The target is a cupin domain-containing protein from Bacillota.

Target sequence: MILVHEQNIEAQGTDYELKSLLNGDGVQFGIVRIPVGARIPLHDAGTHEQNEYSYIIKGFLMMQSGETEYRVKAGDATLIPAGESHWCYNDGDEEAFVVWSLVRGFA

Starting nanobody, numbered sequentially along the chain: QLQLQESGPGLVKPSETLSLTCTVSGGSVSDNIFAWGWIRQPPGKGLEWIGHIYSGGSPYYEPSLENRVTISVDTSKNQFSLKLSSVTAADTAVYYCARINFFEGSYHRGQGTLVTVSS

In silico complex, binder last:
Amino acid sequence: MILVHEQNIEAQGTDYELKSLLNGDGVQFGIVRIPVGARIPLHDAGTHEQNEYSYIIKGFLMMQSGETEYRVKAGDATLIPAGESHWCYNDGDEEAFVVWSLVRGFA
Amino acid sequence: QLQLQESGPGLVKPSETLSLTCTVSGGSVSDNIFAWGWIRQPPGKGLEWIGHIYSGGSPYYEPSLENRVTISVDTSKNQFSLKLSSVTAADTAVYYCARINFFEGSYHRGQGTLVTVSS
């Protein structure tokens, strides 16, 4: 078993705290803390070739995926399909905390 | 500030191995958020993704190139590299190294280096 203590991992990001905890064969697994008013990405929308599975631990986020907007909250799980354009924004009143994974599956 | 600089021979003979190095400054190849990748643009064509690697991880390659390509990381020199074996004229392209944040869907590319495959 590989064990990682997230507090021992240095965060990345200027407007939010991003950590990659586990990198495996076709899977990247991590967490992100998103302050109130922070947006990911800062401008426009992101896309990547992996499927993105996430679970919202805490807080609320406004998200767009494809052409549809969603408001997600603690207890929600999301799947952003590979290649689908997306962004999120913390429009809530507390820091959002999210577990995320990028999974290659459909080459 | 982050800078990526490609280096290596600009001329490679057919059947030989193309070898390029990317030197990273203003960041670390050991940062496990990022993948470190190679992209090329053949004359008159769009960008073609060659592959990428996370530091300490297994590389991922474009399936059509997988049997000829090696991407590796040298953390002691803060560099990563590309080797492409058995080259032909079809491998003539501008080659770019890149730092990839897949979570954001963002990339930082080097300025590129032309590699010509010719007798």

All structures and outcomes here come from computational predictions of the binding interface, not from measurements.

## Design 1: Phe103

The binder takes methionine in place of Phe103, a CDR3 residue that sits against the target's Leu18, Val32, Ile40 and Trp100. Applied to the starting binder, the substitution is predicted to be detrimental to binding and is not kept. The variant cannot be placed reliably on the target. A flexible chain may fill this hydrophobic pocket less well than a flat ring.

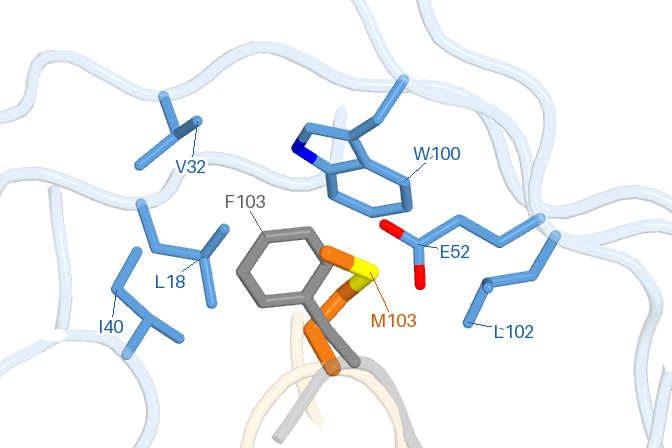
Methionine (orange) in place of the binder's Phe103 (gray), with target residues in blue, including Leu18, Val32, Ile40 and Trp100. Dashes in these pictures mark polar contacts in a single prediction; only those that persist from model to model count as bonds in the text.

## Design 2: Tyr54 and Phe102

This design has arginine in place of Tyr54 in CDR2 and leucine in place of Phe102 in CDR3. The tyrosine lies against the target's Asn23 and Gln28, hydrogen bonding to the latter, while the phenylalanine touches target Gln50. The binder bearing both is predicted to underperform the best design so far, and neither is kept. Its binding position is uncertain, and losing either ring could be responsible.

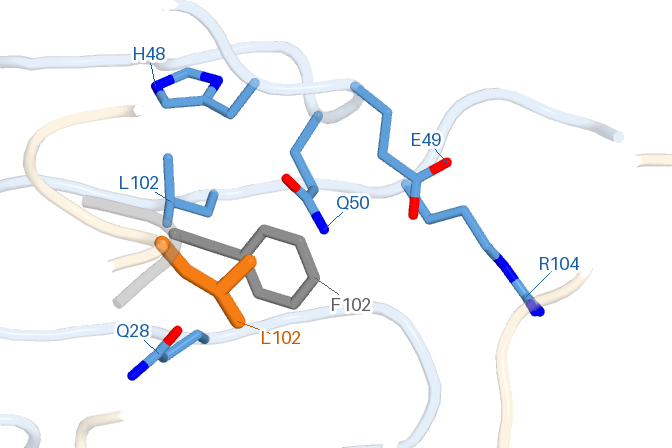
Leucine in place of the binder's Phe102, near target Gln28, His48, Gln50 and Leu102.

## Design 3: Phe103

Histidine goes in place of the binder's Phe103, in the pocket formed by target Leu18, Val32, Ile40 and Trp100. The computed verdict is strongly destabilizing for binding, so phenylalanine stays. No dependable model of the complex emerges. Histidine retains a ring but is probably too small and polar for these neighbors.

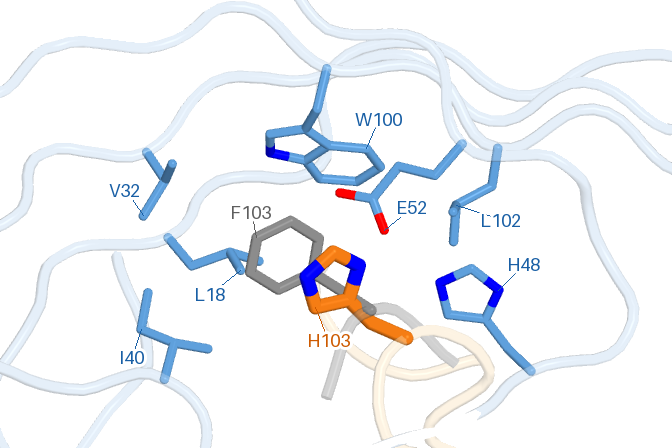
Histidine in place of the binder's Phe103, among target Leu18, Val32, Ile40 and Trp100.

## Design 4: Ile33

CDR1 receives tryptophan in place of Ile33, which contacts the target's Gln12, Leu18, Lys19 and Ser20 and makes a backbone hydrogen bond to target Gln28. Judged against the best design so far, the substitution confers greatly diminished predicted binding and is dropped. The new contacts are unresolved, but the bulky indole may not fit against the target's strand.

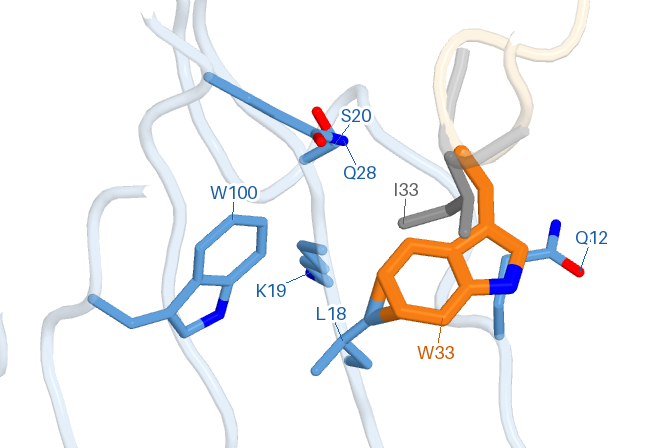
Tryptophan in place of the binder's Ile33, beside target Gln12, Leu18, Lys19 and Ser20.

## Design 5: Phe102

Leucine in place of the binder's Phe102, the ring resting on target Gln50, now appears alone. Applied to this binder, it is predicted to be detrimental to binding and is set aside. The model again gives no trustworthy placement. Losing this ring could be enough to account for design 2, leaving the effect of arginine at position 54 unknown.

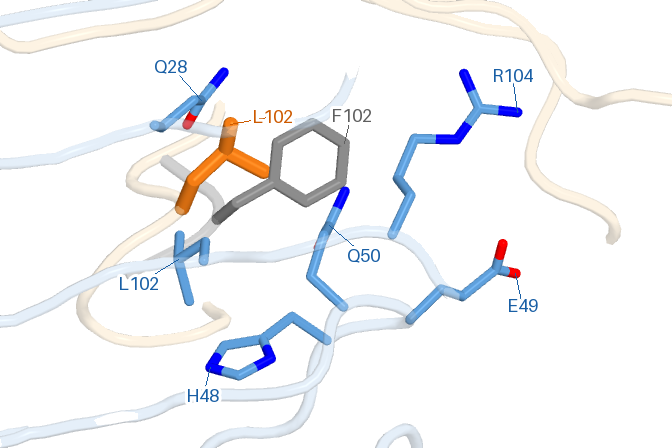
Leucine in place of the binder's Phe102, with target His48, Gln50, Leu102 and Arg104.

## Design 6: Asp31 and Phe103

The binder has asparagine in place of Asp31 and leucine in place of Phe103. The CDR1 aspartate touches and hydrogen bonds to target Gln12, and the phenylalanine occupies the hydrophobic pocket. The binder bearing this pair is predicted to fall far short of the best design so far, which stands. With no reliable structure, this design alone cannot separate the two effects.

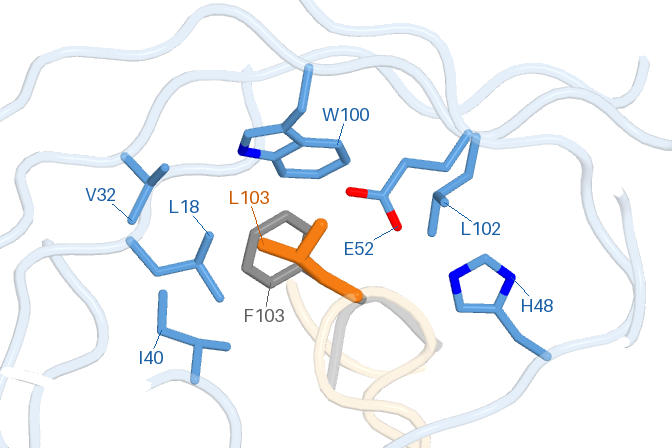
Leucine in place of the binder's Phe103, facing target Leu18, Val32, Ile40 and Trp100.

## Design 7: Ile33

Valine goes in place of the binder's Ile33, shortening a side chain that meets target Gln12, Leu18, Lys19 and Ser20. The modelled verdict is stabilizing for binding, and valine is carried forward. It retains contact with target Gln12 and Leu18 and the backbone hydrogen bond to Gln28, but no longer leans on Lys19 or Ser20 in this model. Together with the tryptophan result, this suggests a tight site where a compact side chain lets the loop settle.

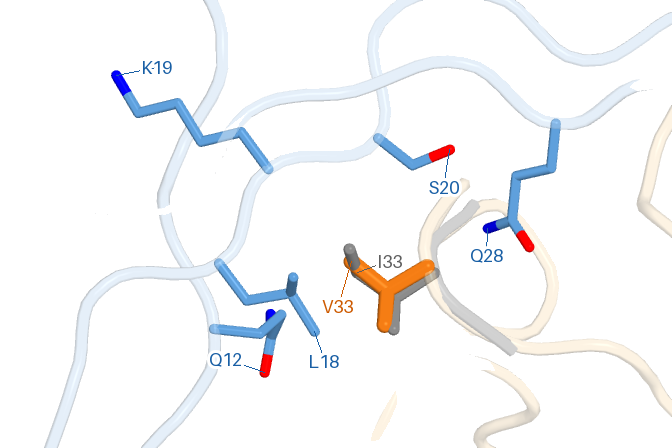
Valine in place of the binder's Ile33, near target Gln12, Leu18, Ser20 and Gln28.

## Design 8: Phe103

Leucine in place of the binder's Phe103 is now the only substitution, replacing the ring that meets target Leu18, Val32, Ile40 and Trp100. Judged against the best design so far, which now carries Val33, it sharply diminishes predicted binding and is discarded. Although the bound arrangement is uncertain, hydrophobicity alone seems insufficient for this pocket. Leucine could therefore explain design 6 as well.

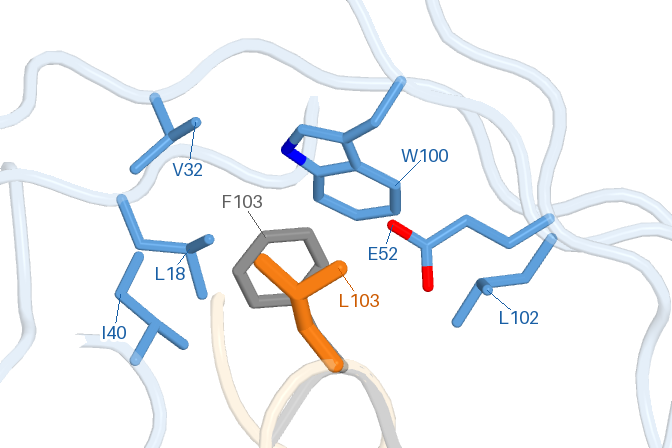
Leucine in place of the binder's Phe103, with target Leu18, Ile40, Glu52 and Trp100.

## Design 9: Glu104

CDR3 takes isoleucine in place of Glu104, which rests against and hydrogen bonds to target Tyr16. Applied to this binder, the substitution is expected to be detrimental to binding, so glutamate stays. Isoleucine contacts target Ile40 instead. The binder's Phe102 gains target His48, while its Phe103 trades target Val32 for Glu52. The new packing apparently does not repay the lost hydrogen bond and the altered pocket fit.

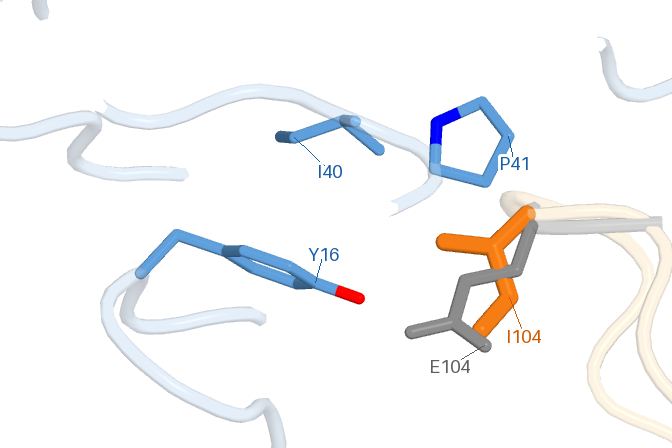
Isoleucine in place of the binder's Glu104, beside target Tyr16, Ile40 and Pro41.

## Design 10: Tyr60

This design puts tryptophan in place of Tyr60, a CDR2 residue that touches target Gly26 and Arg104 and hydrogen bonds to the Gly26 backbone. The binder bearing it is predicted to perform like the best design so far, and tyrosine is retained. Tryptophan keeps the Arg104 contact and loses Gly26, suggesting that either aromatic face can serve against the arginine.

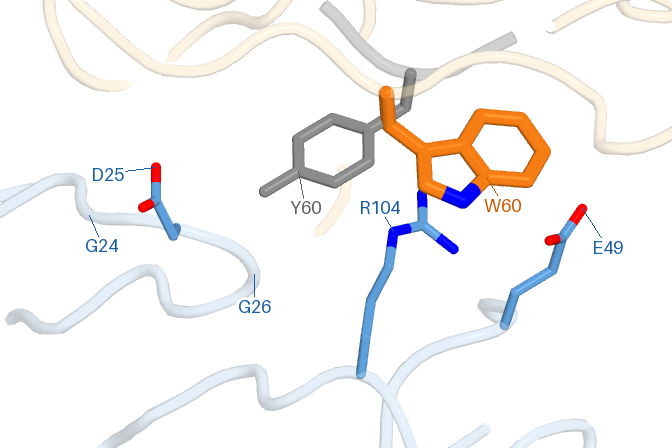
Tryptophan in place of the binder's Tyr60, near target Gly26 and Arg104.

## Design 11: Phe102

Alanine in place of the binder's Phe102 removes the ring that lies on target Gln50. The computed verdict is destabilizing for binding, and the substitution is not kept. Alanine only grazes target Gln28, His48, Gln50 and Leu102, and the binder's Asn32 stops packing against target Ser20. A methyl group probably leaves this space underfilled.

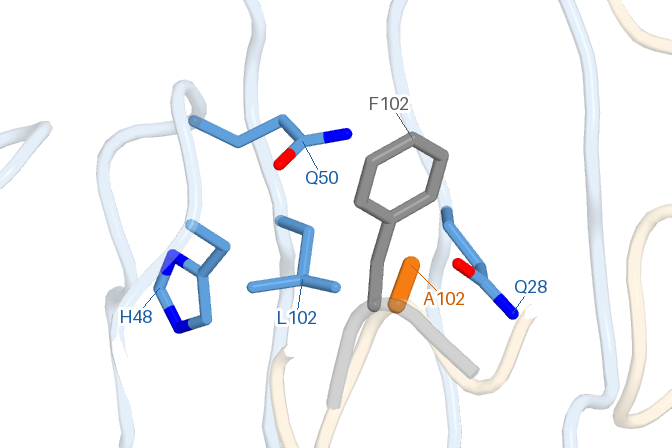
Alanine in place of the binder's Phe102, among target Gln28, His48, Gln50 and Leu102.

## Design 12: Tyr54 and Glu104

The binder takes asparagine in place of Tyr54 and tyrosine in place of Glu104. The original residues touch and hydrogen bond to target Gln28 and Tyr16, respectively, with Tyr54 also meeting target Asn23. Judged against the best design so far, the pair confers much weaker predicted binding and is dropped. The complex is too uncertain to interpret, and either substitution may disrupt a useful polar contact.

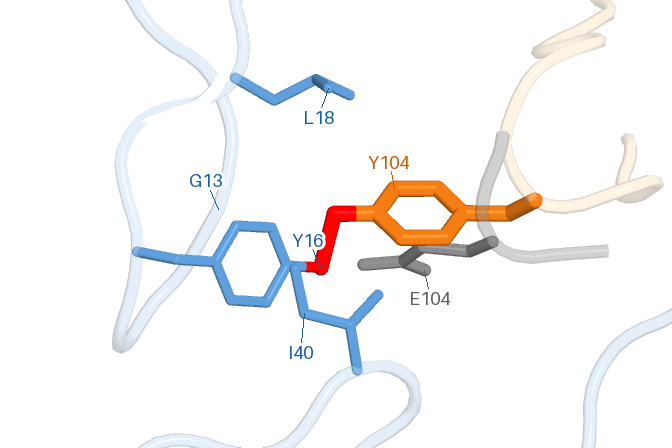
Tyrosine in place of the binder's Glu104, with target Gly13, Tyr16, Leu18 and Ile40.

## Design 13: Phe34 and Glu104

Here the binder has leucine in place of Phe34, which touches target Gln12, and aspartate in place of Glu104, the partner of target Tyr16. Applied together, they are predicted to be highly detrimental to binding, and neither is kept. No reliable contacts can be read. Aspartate preserves the charge but may be too short to reach Tyr16, though losing the CDR1 ring could matter as much.

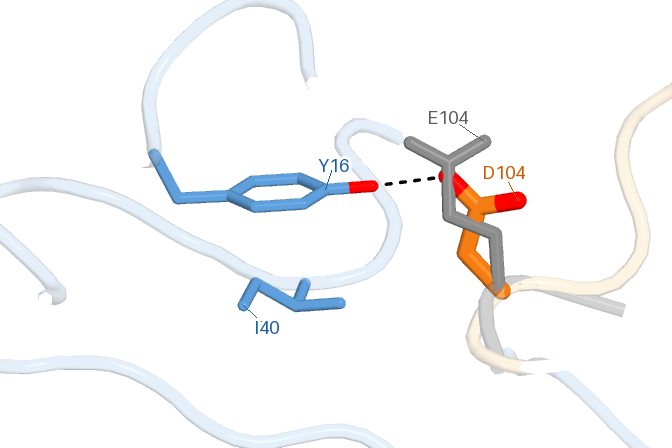
Aspartate in place of the binder's Glu104, near target Tyr16 and Ile40.

## Design 14: Gly56

CDR2 receives asparagine in place of Gly56, which has no consistent contact with the target. The binder bearing it is predicted to outperform the best design so far, and Asn56 is carried forward with Val33. The asparagine hydrogen bonds to the backbone of target Asn23. This new anchor plausibly outweighs losses elsewhere: binder Asp31 no longer packs against target Gln12, and binder Asn32 loses its backbone hydrogen bond to target Gln28.

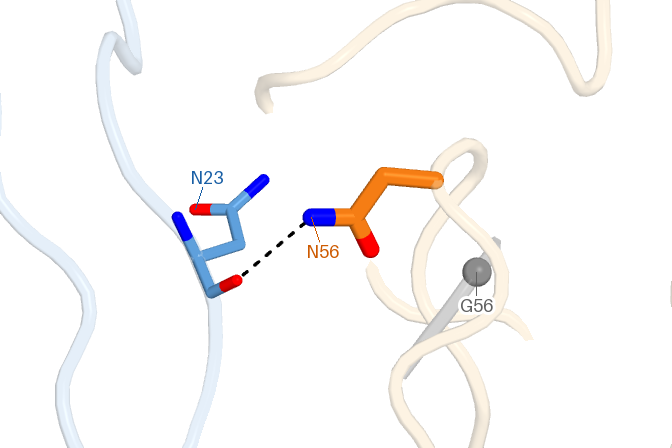
Asparagine in place of the binder's Gly56, beside target Asn23.

## Design 15: Tyr54 and Phe103

The binder has phenylalanine in place of Tyr54, which now simply rests against target Asn23 and Gln28, and isoleucine in place of Phe103, the pocket residue. The modelled verdict is strongly destabilizing for binding, and both are discarded. The variant has no well-defined position on the target. Earlier results make the loss of the pocket ring a likely contributor, but neither substitution is tested alone.

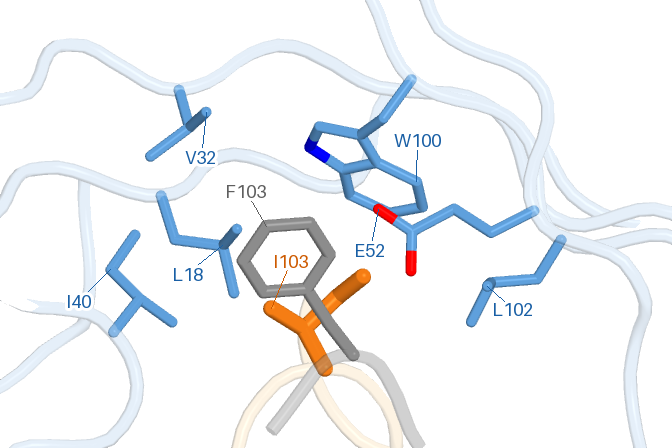
Isoleucine in place of the binder's Phe103, among target Leu18, Val32, Ile40 and Trp100.

## Design 16: Val29 and Asp31

CDR1 takes isoleucine in place of Val29, which makes no persistent target contact, and asparagine in place of Asp31, which now only brushes target Gln12. Judged against the best design so far, the pair confers improved predicted binding, and both are carried forward.

Ile29 still makes no regular contact, while Asn31 settles against target Glu10 and binder Asn32 regains its backbone hydrogen bond to target Gln28. Removing a negative charge near Glu10 may help, as may a change in packing within the loop, but the credit cannot be assigned to either.

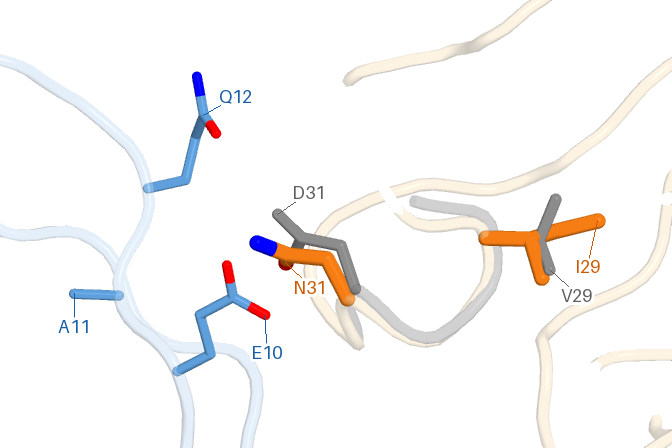
Asparagine in place of the binder's Asp31 and isoleucine in place of its Val29, with target Glu10, Ala11 and Gln12.

## Design 17: Phe102

Aspartate goes in place of the binder's Phe102, the ring against target Gln50. Applied to this binder, it is predicted to be highly detrimental to binding and is not kept. Aspartate hydrogen bonds to target Gln50 and touches target Leu102. Hydrogen bonds also appear elsewhere, but CDR1 loses its packing against target Glu10 and Ser20 and its backbone bond to Asn23. Removing the ring and partly burying a charge probably cost more than the new bonds return.

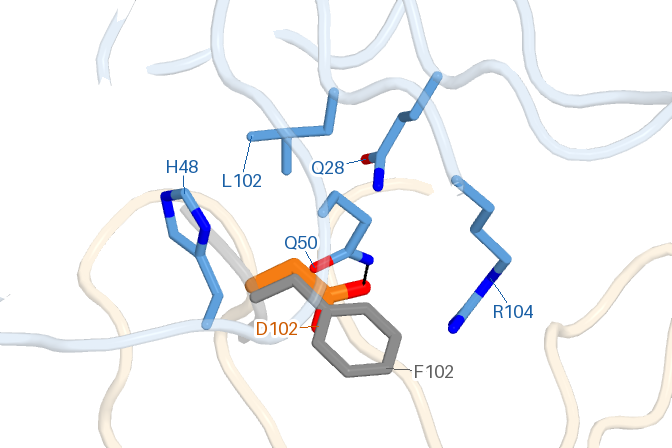
Aspartate in place of the binder's Phe102, near target His48, Gln50, Leu102 and Arg104.

## Design 18: Asn32 and Phe103

The binder takes isoleucine in place of Asn32 and tyrosine in place of Phe103. Asn32 touches target Ser20 and makes backbone hydrogen bonds to target Ser20, Asn23 and Gln28, while Phe103 fills the pocket. The binder bearing both is predicted to underperform the best design so far by a wide margin, so neither is kept.

Isoleucine preserves those bonds and adds contact with target Leu21. Tyrosine exchanges target Val32 for Glu52, and binder Asn31 loses target Glu10. The added hydroxyl may suit the pocket poorly, but the contacts do not clearly explain so large a drop.

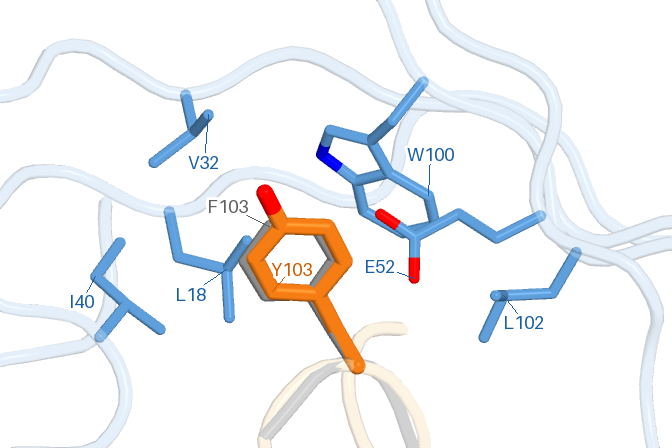
Tyrosine in place of the binder's Phe103, with target Leu18, Val32, Glu52 and Trp100.

## Design 19: Asn32 and Phe102

The binder has phenylalanine in place of Asn32, whose backbone bonds to target Ser20, Asn23 and Gln28, and methionine in place of Phe102, which meets target Gln50. The computed verdict is strongly destabilizing for binding, and both are dropped. Phe32 retains only the bond to Gln28, methionine merely skims its surroundings, and binder Asn56 loses its bond to target Asn23. Disturbed hydrogen bonding and looser CDR3 packing may both contribute.

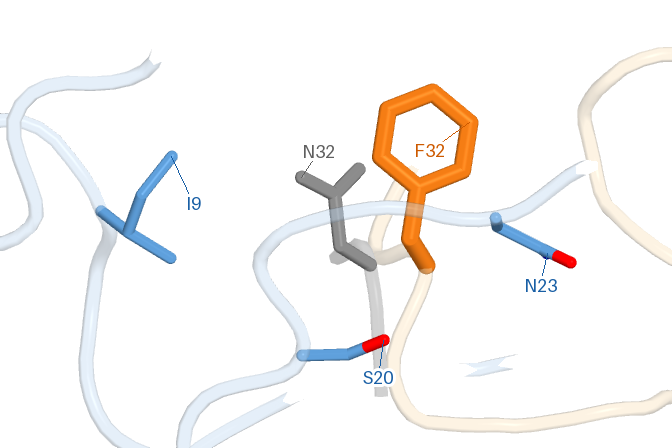
Phenylalanine in place of the binder's Asn32, beside target Ile9, Ser20 and Asn23.

## What the predictions favor

The best design overall is design 16, which carries Ile29, Asn31, Val33 and Asn56. It is predicted to bind far better than the starting nanobody, and its interface is modelled with confidence.

Final sequence: QLQLQESGPGLVKPSETLSLTCTVSGGSISNNVFAWGWIRQPPGKGLEWIGHIYSNGSPYYEPSLENRVTISVDTSKNQFSLKLSSVTAADTAVYYCARINFFEGSYHRGQGTLVTVSS

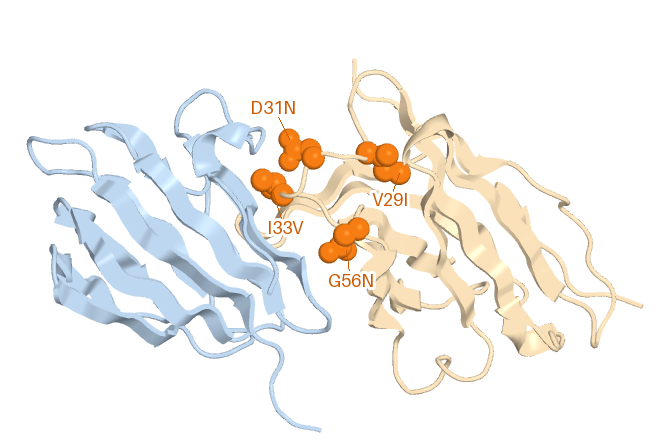
The whole final complex, with the target pale blue, the binder pale orange and side chains that differ from the start as orange spheres.

In CDR3, the predictions favor phenylalanine at position 103, in the pocket of target Leu18, Val32, Ile40 and Trp100, and at position 102, against target Gln50. Glutamate is preferred at 104, where it reaches target Tyr16.

In CDR1, they favor compact valine at 33 and retaining Asn32, whose backbone bonds to target Ser20, Asn23 and Gln28. Neutral Asn31, beside target Glu10, is favored together with Ile29. In CDR2, asparagine at 56 supplies a hydrogen bond to the target backbone, and position 60 accepts tyrosine or tryptophan against target Arg104. The binder's Phe34 and Tyr54 also line the interface, but neither is varied alone, so their requirements are less certain.

The predictions argue against aliphatic or polar replacements for the CDR3 phenylalanines, a bulky residue at 33, and trading the hydrogen bond of binder Glu104 for hydrophobic contact.